Designing a minibinder against a bacterial 1,4-alpha-glucan branching enzyme

The target, a bacterial 1,4-alpha-glucan branching enzyme or possibly one domain of it: MAEGKTTVDHDAIRKWVESRGGSPSRVKGTGGKSDAGLLRVDFGPAEEGLEKISWTEFFETFERNKLAFLYQDEDDSRFNKLIRRDGK

The starting minibinder, 90 residues long: DENEPYQEVLDSIIIPVEEGIPLLVETIEYKDAEGNINIWYLFELFNIERPIYLAVAVTQDKKIAEKLLKRFLSENLSKEEIIEILRKLQ

Backbone model:
């Protein structure tokens, strides 16, 4: 089982993601005026089904939905997952 | 509480397509700030080695999602075939 860490710290998330070449995204076709939708972190070339968003939009939705960021604390790992803070 | 927005994964299935290339199928309940509840059926084909998303598609149509899931579970499709199917969904 890979060891994972969980954080809600916005700066920590941004730095971890950007240092590994990632960017904040959403699943295209989700979201609206008040919510960016289903959030993802994307490390690859542009994928038609994902849409880049700003960190501001990402974290607004992250906080509204009370999400947490699960990640592996290893130098080159890109494993991450958005989970609920309440464990559901 | 009952008035807060949320996103919750109700169900998740991992379908091995090719070595290192899973297809993740998730059913997500989404409650927006206005209290509207939506069900999203999310399909994600992923390369774990690069790692990148090879294709992502979503639908709210349960019948379409169930038909696609049955097809993906039974037809032994290649990654290229799955990519093409998912991009048509978008």
């Amino acid at each position: 089982m890979a060891e994972g860490k969980t954080t809600v710290d916005h700066d920590a998330i941004r730095k971890w993601v950007e240092s590994r070449g990632g960017s904040p995204s959403r699943v295209k076709g989700t979201g609206g005026k008040s919510d960016a939708g289903l959030l993802r972190v994307d490390f690859g070339p542009a994928e038609e089904g994902l849409e880049k968003i700003s960190w501001t939009e990402f974290f607004e939705t992250f906080e509204r939905n009370k999400l947490a960021f699960l990640y592996q604390d290893e130098d080159d790992s890109r494993f991450n997952k958005l989970i609920r803070r309440d464990g559901k | 509480d009952e008035n807060e927005p949320y996103q919750e994964v109700l169900d998740s299935i991992i379908i091995p397509v090719e070595e290192g290339i899973p297809l993740l199928v998730e059913t997500i309940e989404y409650k927006d700030a206005e209290g509207n509840i939506n069900i999203w059926y999310l399909f994600e084909l992923f390369n774990i080695e690069r790692p990148i998303y090879l294709a992502v598609a979503v639908t709210q149509d349960k019948k379409i999602a169930e038909k696609l899931l049955k097809r993906f579970l039974s037809e032994n499709l290649s990654k290229e075939e799955i990519i093409e199917i998912l991009r048509k969904l978008q």

The binder lays four strands across a site made of target strands, loops and part of a helix. Binder Ile28, Trp40, Leu42, Tyr53, Val56 and Val58 cover the hydrophobic target residues Val27, Leu38 and Leu50, while binder Glu26 and Glu44 form salt bridges with target Arg40. The target also offers a glycine-rich loop around Gly31 and a polar region including Arg64, Asn65 and Arg84. All structures and binding outcomes here are computer predictions, not measurements. Each variant is built on the baseline, the best design so far, and compared with it.

A55G performs on a par with the starting design in silico. In the binder's fourth strand, alanine and glycine both only graze target Glu47. Binder Tyr53 loses contact with target Arg40, and binder Arg87 its salt bridge to target Glu47, so neither interaction seems essential.

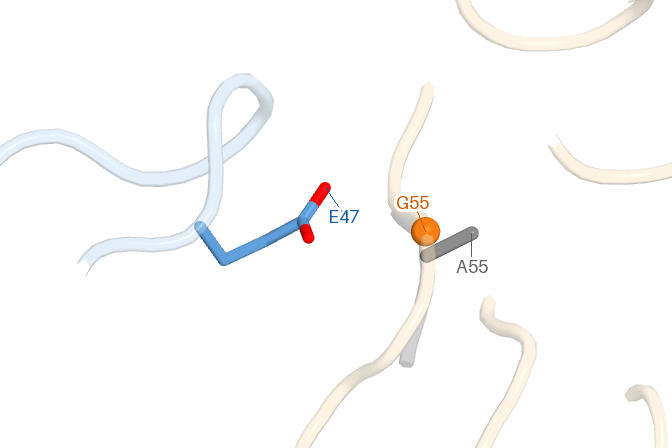
A55G beside target Glu47, with the old side chain gray, the new one orange and target residues blue. Each close-up shows one of several predicted models, with close polar atoms joined by dashes; only those that persist from model to model count as bonds in the text.

E49N makes no appreciable difference. This binder loop position has no stable contact with the target as either residue, which may be why removing its charge matters little.

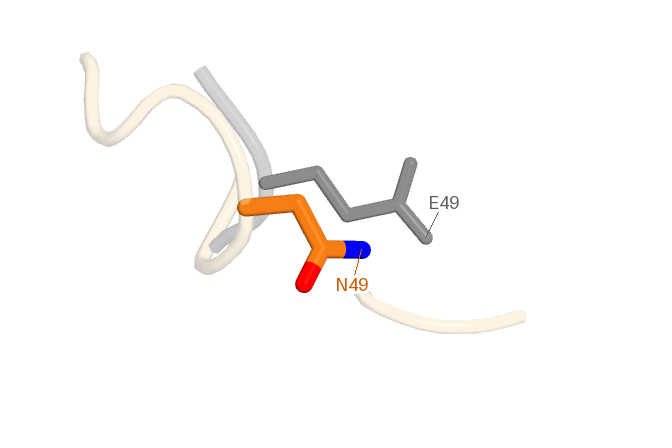
E49N, with no target residue near enough to draw.

E8D+Y30H+I52L also matches the baseline. In the first strand, binder Asp8 gains a salt bridge to target Arg84. In the second, His30 keeps the tyrosine's hydrogen bond to target Asp35, while in the fourth, Leu52 meets target Gly44 more loosely than isoleucine does. Gains and losses may cancel, or all may be small.

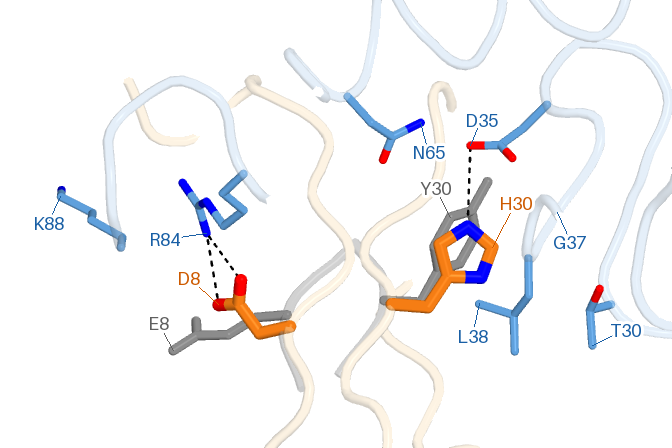
Y30H and E8D with target residues including Asp35, Leu38 and Arg84.

E26Q+Y30L+Y53Q underperforms badly in silico. Neutral Gln26 in the binder's second strand gives up the salt bridge to target Arg40, and Leu30 lacks the hydroxyl that bonds to target Asp35. In the fourth strand, Gln53 only brushes target Leu50, where the tyrosine rests. Any of these losses could contribute.

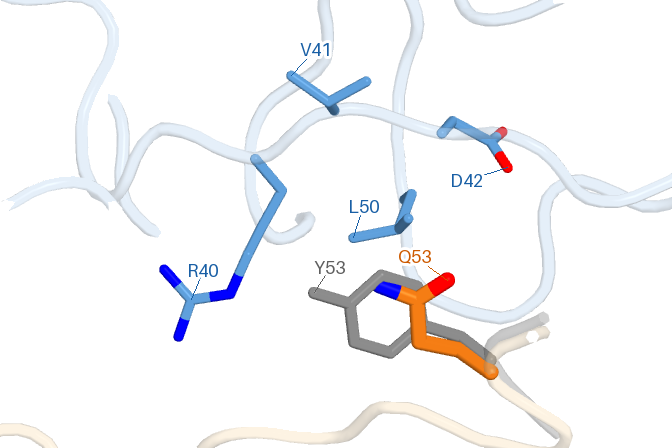
Y53Q near target Arg40, Val41, Asp42 and Leu50.

I28W+I52M+R87L falls far below the baseline. The original binder residues meet target Leu38, Gly44 and Glu47, respectively, but the variant cannot be placed reliably on the target. A bulky tryptophan might crowd target Leu38, though there are no new contacts to support that guess.

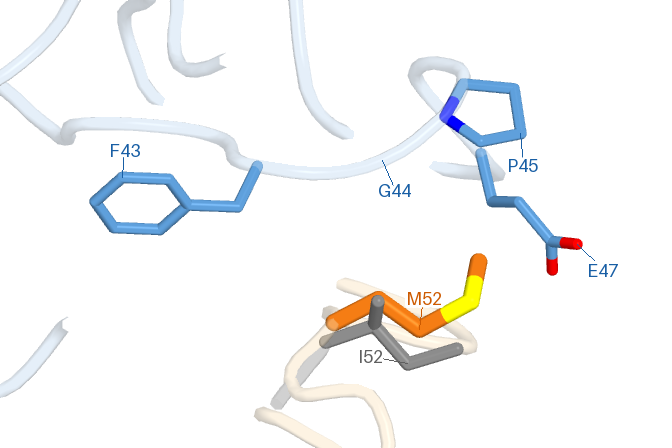
I52M with target Phe43, Gly44, Pro45 and Glu47.

L42W alone underperforms by a wide margin. Binder Leu42, in the third strand, sits against target Val27, and with tryptophan no dependable bound arrangement emerges. Both side chains are hydrophobic, so size or shape is the likelier problem.

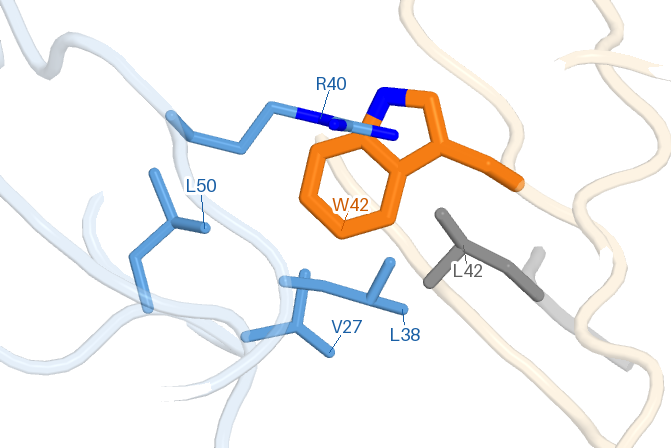
L42W among target Val27, Leu38, Arg40 and Leu50.

W40Y outperforms the starting design in silico and becomes the baseline. Also in the third strand, tyrosine preserves the tryptophan's contacts with target Thr30 and Leu38 and adds a hydrogen bond to the backbone of target Gly31. Binder Tyr30 gains contact with that glycine too. Glycine leaves its backbone accessible, so a ring tipped with a hydroxyl plausibly suits a spot where this loop borders hydrophobic surface.

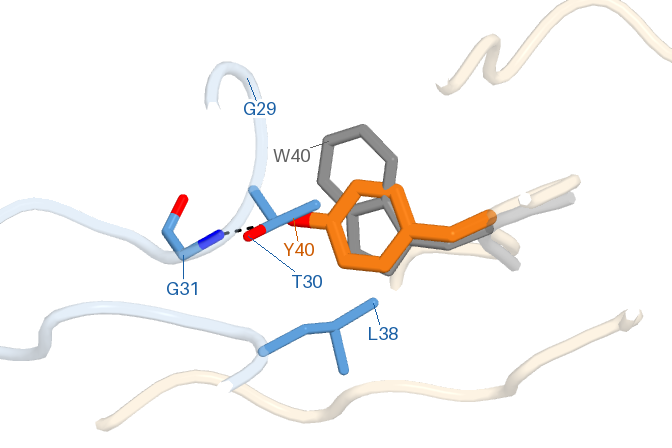
W40Y with target Gly29, Thr30, Gly31 and Leu38.

Against this new baseline, Q7M+A33H+V58W underperforms severely. Binder Met7 loses the glutamine's close fit with target Leu38, Asn65 and Leu67. In a binder loop, His33 trades a backbone hydrogen bond to target Asp35 for contact with target Arg64. Binder Trp58 bonds to the backbone of target Lys28 but gives up the valine's contact with target Val27. The blame cannot be assigned to one edit.

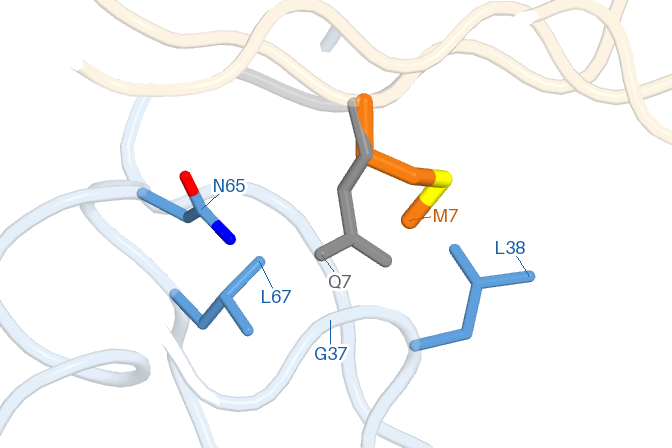
Q7M with target Gly37, Leu38, Asn65 and Leu67.

Y6R+E44W+R87A comes out level. Binder Arg6 hydrogen-bonds to the backbone of target Arg64, whereas the tyrosine hardly engages the target. The other edits remove salt bridges from binder Glu44 to target Arg40 and from binder Arg87 to target Glu47. Those bridges may be dispensable, or the new contacts may compensate.

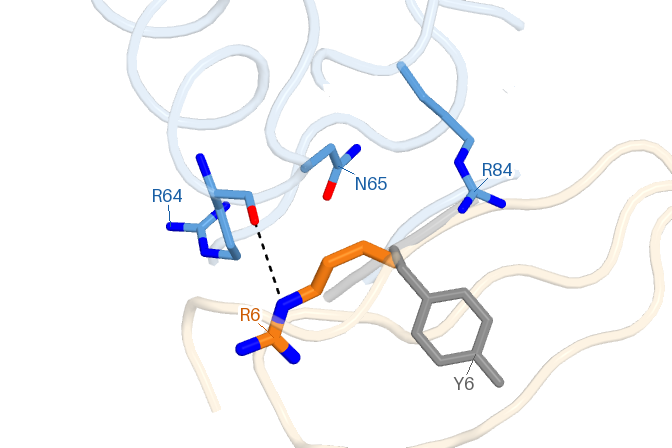
Y6R near target Arg64, Asn65 and Arg84.

With Q90N, the prediction is essentially unchanged. The binder's terminal residue goes from skimming target Lys28 to skimming target Glu48 and Gly49, and seems too peripheral to matter.

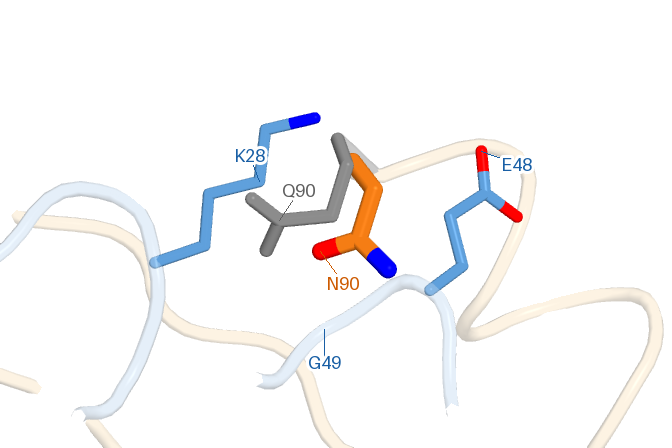
Q90N near target Lys28, Glu48 and Gly49.

Q7V ties with the baseline. Valine, a good strand former, keeps contact with target Asn65 but not target Leu38 or Leu67. Binder Tyr30 gains a hydrogen bond to target Asn65, perhaps offsetting the loss.

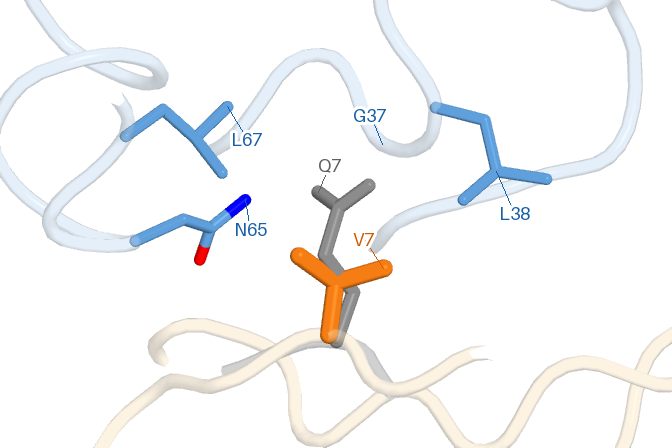
Q7V with target Gly37, Leu38, Asn65 and Leu67.

Y53V underperforms in silico. Valine still reaches target Leu50 but no longer lies against target Arg40, and binder Glu26 loses its salt bridge to that arginine. Since the A55G variant tolerates losing the ring's contact with Arg40, the cost here may come from the broken bridge or from a poorer fit around the smaller side chain.

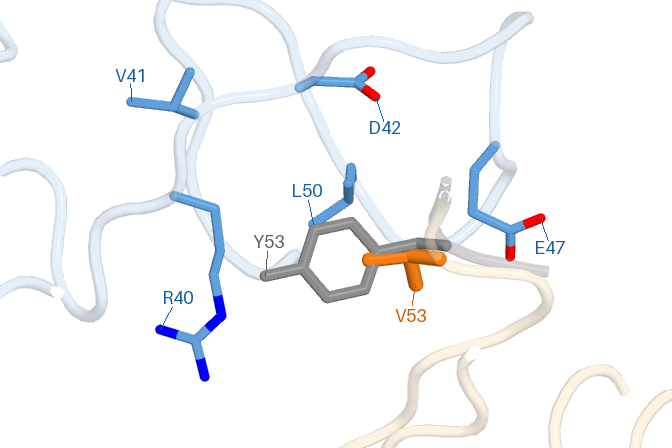
Y53V with target residues including Arg40, Asp42 and Leu50.

Y6W+D32H+Y53V likewise underperforms. Binder Trp6 gains a backbone hydrogen bond to target Asn65, and His32, replacing an acid beside the glycine-rich loop, bonds to target Asp35. Yet binder Glu26 again parts from target Arg40, and binder Glu8 from target Arg84. The added hydrogen bonds do not rescue a design carrying Val53.

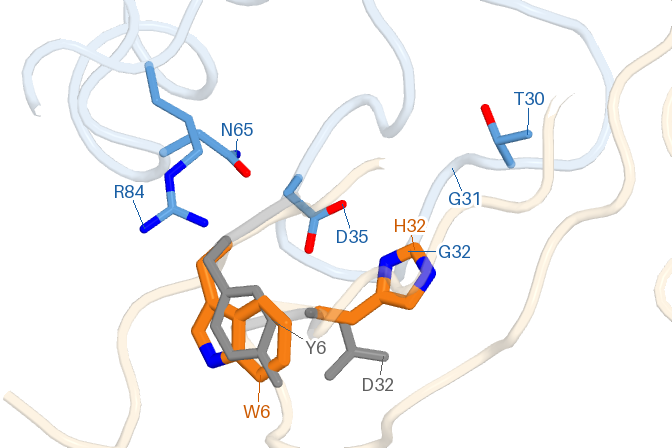
D32H and Y6W with target residues including Gly32, Asp35 and Asn65.

I52K neither gains nor loses ground. Isoleucine rests on target Gly44 and Pro45, whereas lysine forms a salt bridge to target Asp42 and hydrogen bonds to the backbone of target Phe43 and Pro45. Such bonds may only repay the cost of taking a flexible, charged side chain out of water.

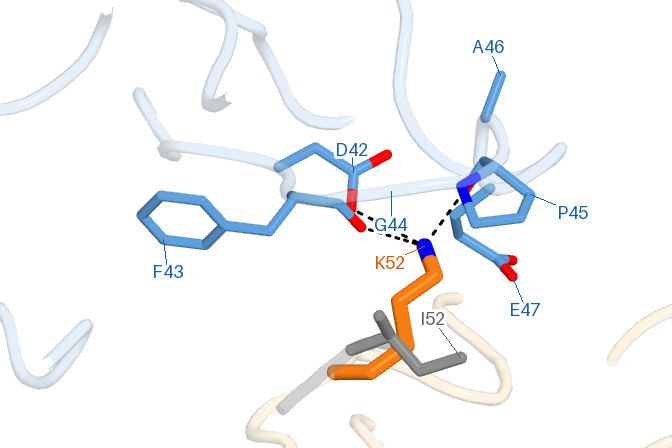
I52K beside the target stretch from Asp42 to Glu47.

E34S+Y53K+A55H underperforms heavily. Binder Ser34 stays marginal, like the glutamate it replaces, and His55 meets target Glu48. Binder Lys53 leaves target Arg40 and Leu50 for target Glu47 and the Val41 backbone. A positive charge is plausibly a poor substitute for a ring beside an arginine, although this variant does not isolate that effect.

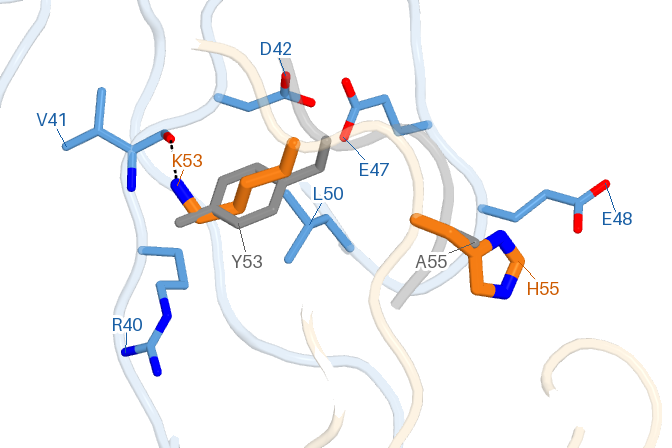
Y53K and A55H with target residues including Arg40, Glu48 and Leu50.

Q7V+E8I+P51Q outperforms the baseline in silico, and all three edits are carried forward alongside W40Y. In the fourth strand, binder Gln51 keeps the proline's contact with target Arg78 and extends to target Phe43 and Phe79. Binder Val7 stays against target Asn65, while Ile8 gives up a salt bridge to target Arg84. Q7V alone is neutral, so the gain may reflect the wider reach of Gln51, isoleucine's preference for strands, or the edits acting together.

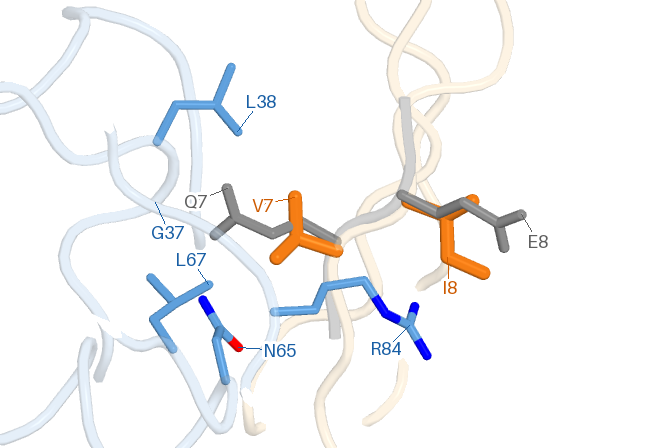
Q7V and E8I with target residues including Leu38, Asn65 and Arg84.

E4G+I52R+L54I runs even with the updated baseline. Binder Gly4 drops a salt bridge to target Lys66, Arg52 shifts contact from target Phe43 toward Pro45, and Ile54 just reaches target Glu47. Binder position 52 again appears tolerant.

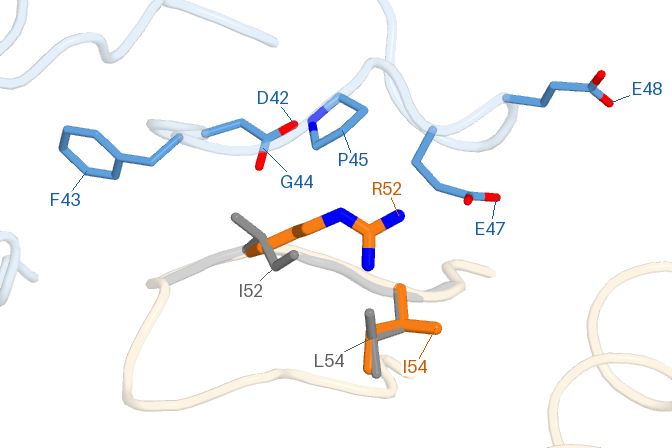
I52R and L54I with target residues including Gly44, Pro45 and Glu47.

V7A+R50T+A55I underperforms sharply. Binder Ala7 loses the valine's hold on target Asn65 and Arg84, and loop residue Thr50 exchanges a backbone hydrogen bond to target Arg78 for contact with target Pro45. Binder Ile55 pairs backbones with target Gly49, but the binder shifts and its Glu26 separates from target Arg40. The new contacts seem to come at the expense of the overall fit.

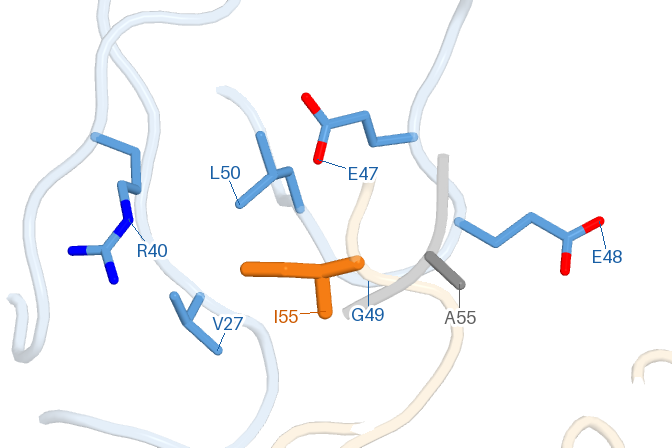
A55I with target residues including Glu47, Gly49 and Leu50.

Y6N performs much like the baseline and is not kept. Binder Asn6 replaces a glancing contact at target Asn65 with a hydrogen bond to the backbone of target Arg64. Meanwhile binder Glu4 loses target Lys66 and binder Pro5 moves from target Arg64 to Arg84, suggesting an even trade.

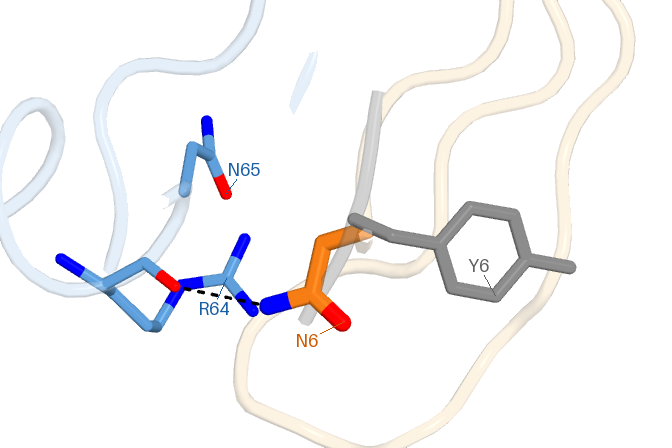
Y6N beside target Arg64 and Asn65.

The best design overall carries Q7V+E8I+W40Y+P51Q, has a confidently predicted interface and far outperforms the start in silico: DENEPYVIVLDSIIIPVEEGIPLLVETIEYKDAEGNINIYYLFELFNIERQIYLAVAVTQDKKIAEKLLKRFLSENLSKEEIIEILRKLQ

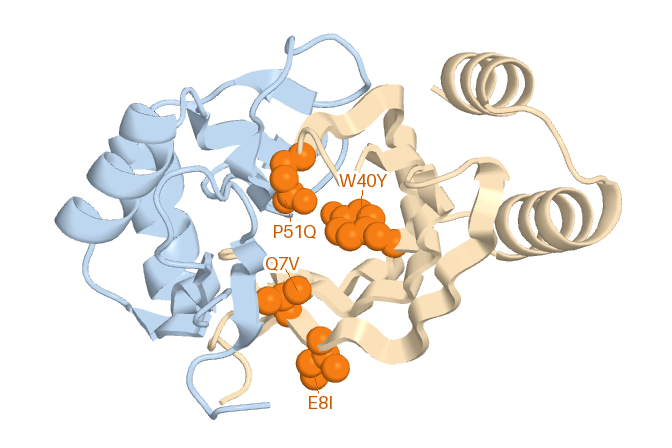
The final complex, with the target pale blue, the binder pale orange and side chains that differ from the start as orange spheres.

For this target, the predictions favor moderately sized hydrophobic side chains over target Val27, Leu38 and Leu50, supplied by binder Ile28, Leu42, Val56 and Val58. Tryptophan is best avoided at binder position 42, and possibly at 28 and 58, where it appears only alongside other edits. Around target Arg40, they favor an acid at binder position 26 and tyrosine at 53; every variant replacing that tyrosine, with valine, glutamine or lysine, underperforms.

At the target's glycine-rich loop, they favor rings that also hydrogen-bond, most clearly binder Tyr40, with Tyr30 beside it. Binder Val7, Ile8 and Gln51 are favored as a set. Extra polar contacts at binder positions 6 and 52 bring no evident gain in predicted binding, so the priority is to preserve the hydrophobic fit and the arrangement around target Arg40 while reaching the loop's exposed backbone.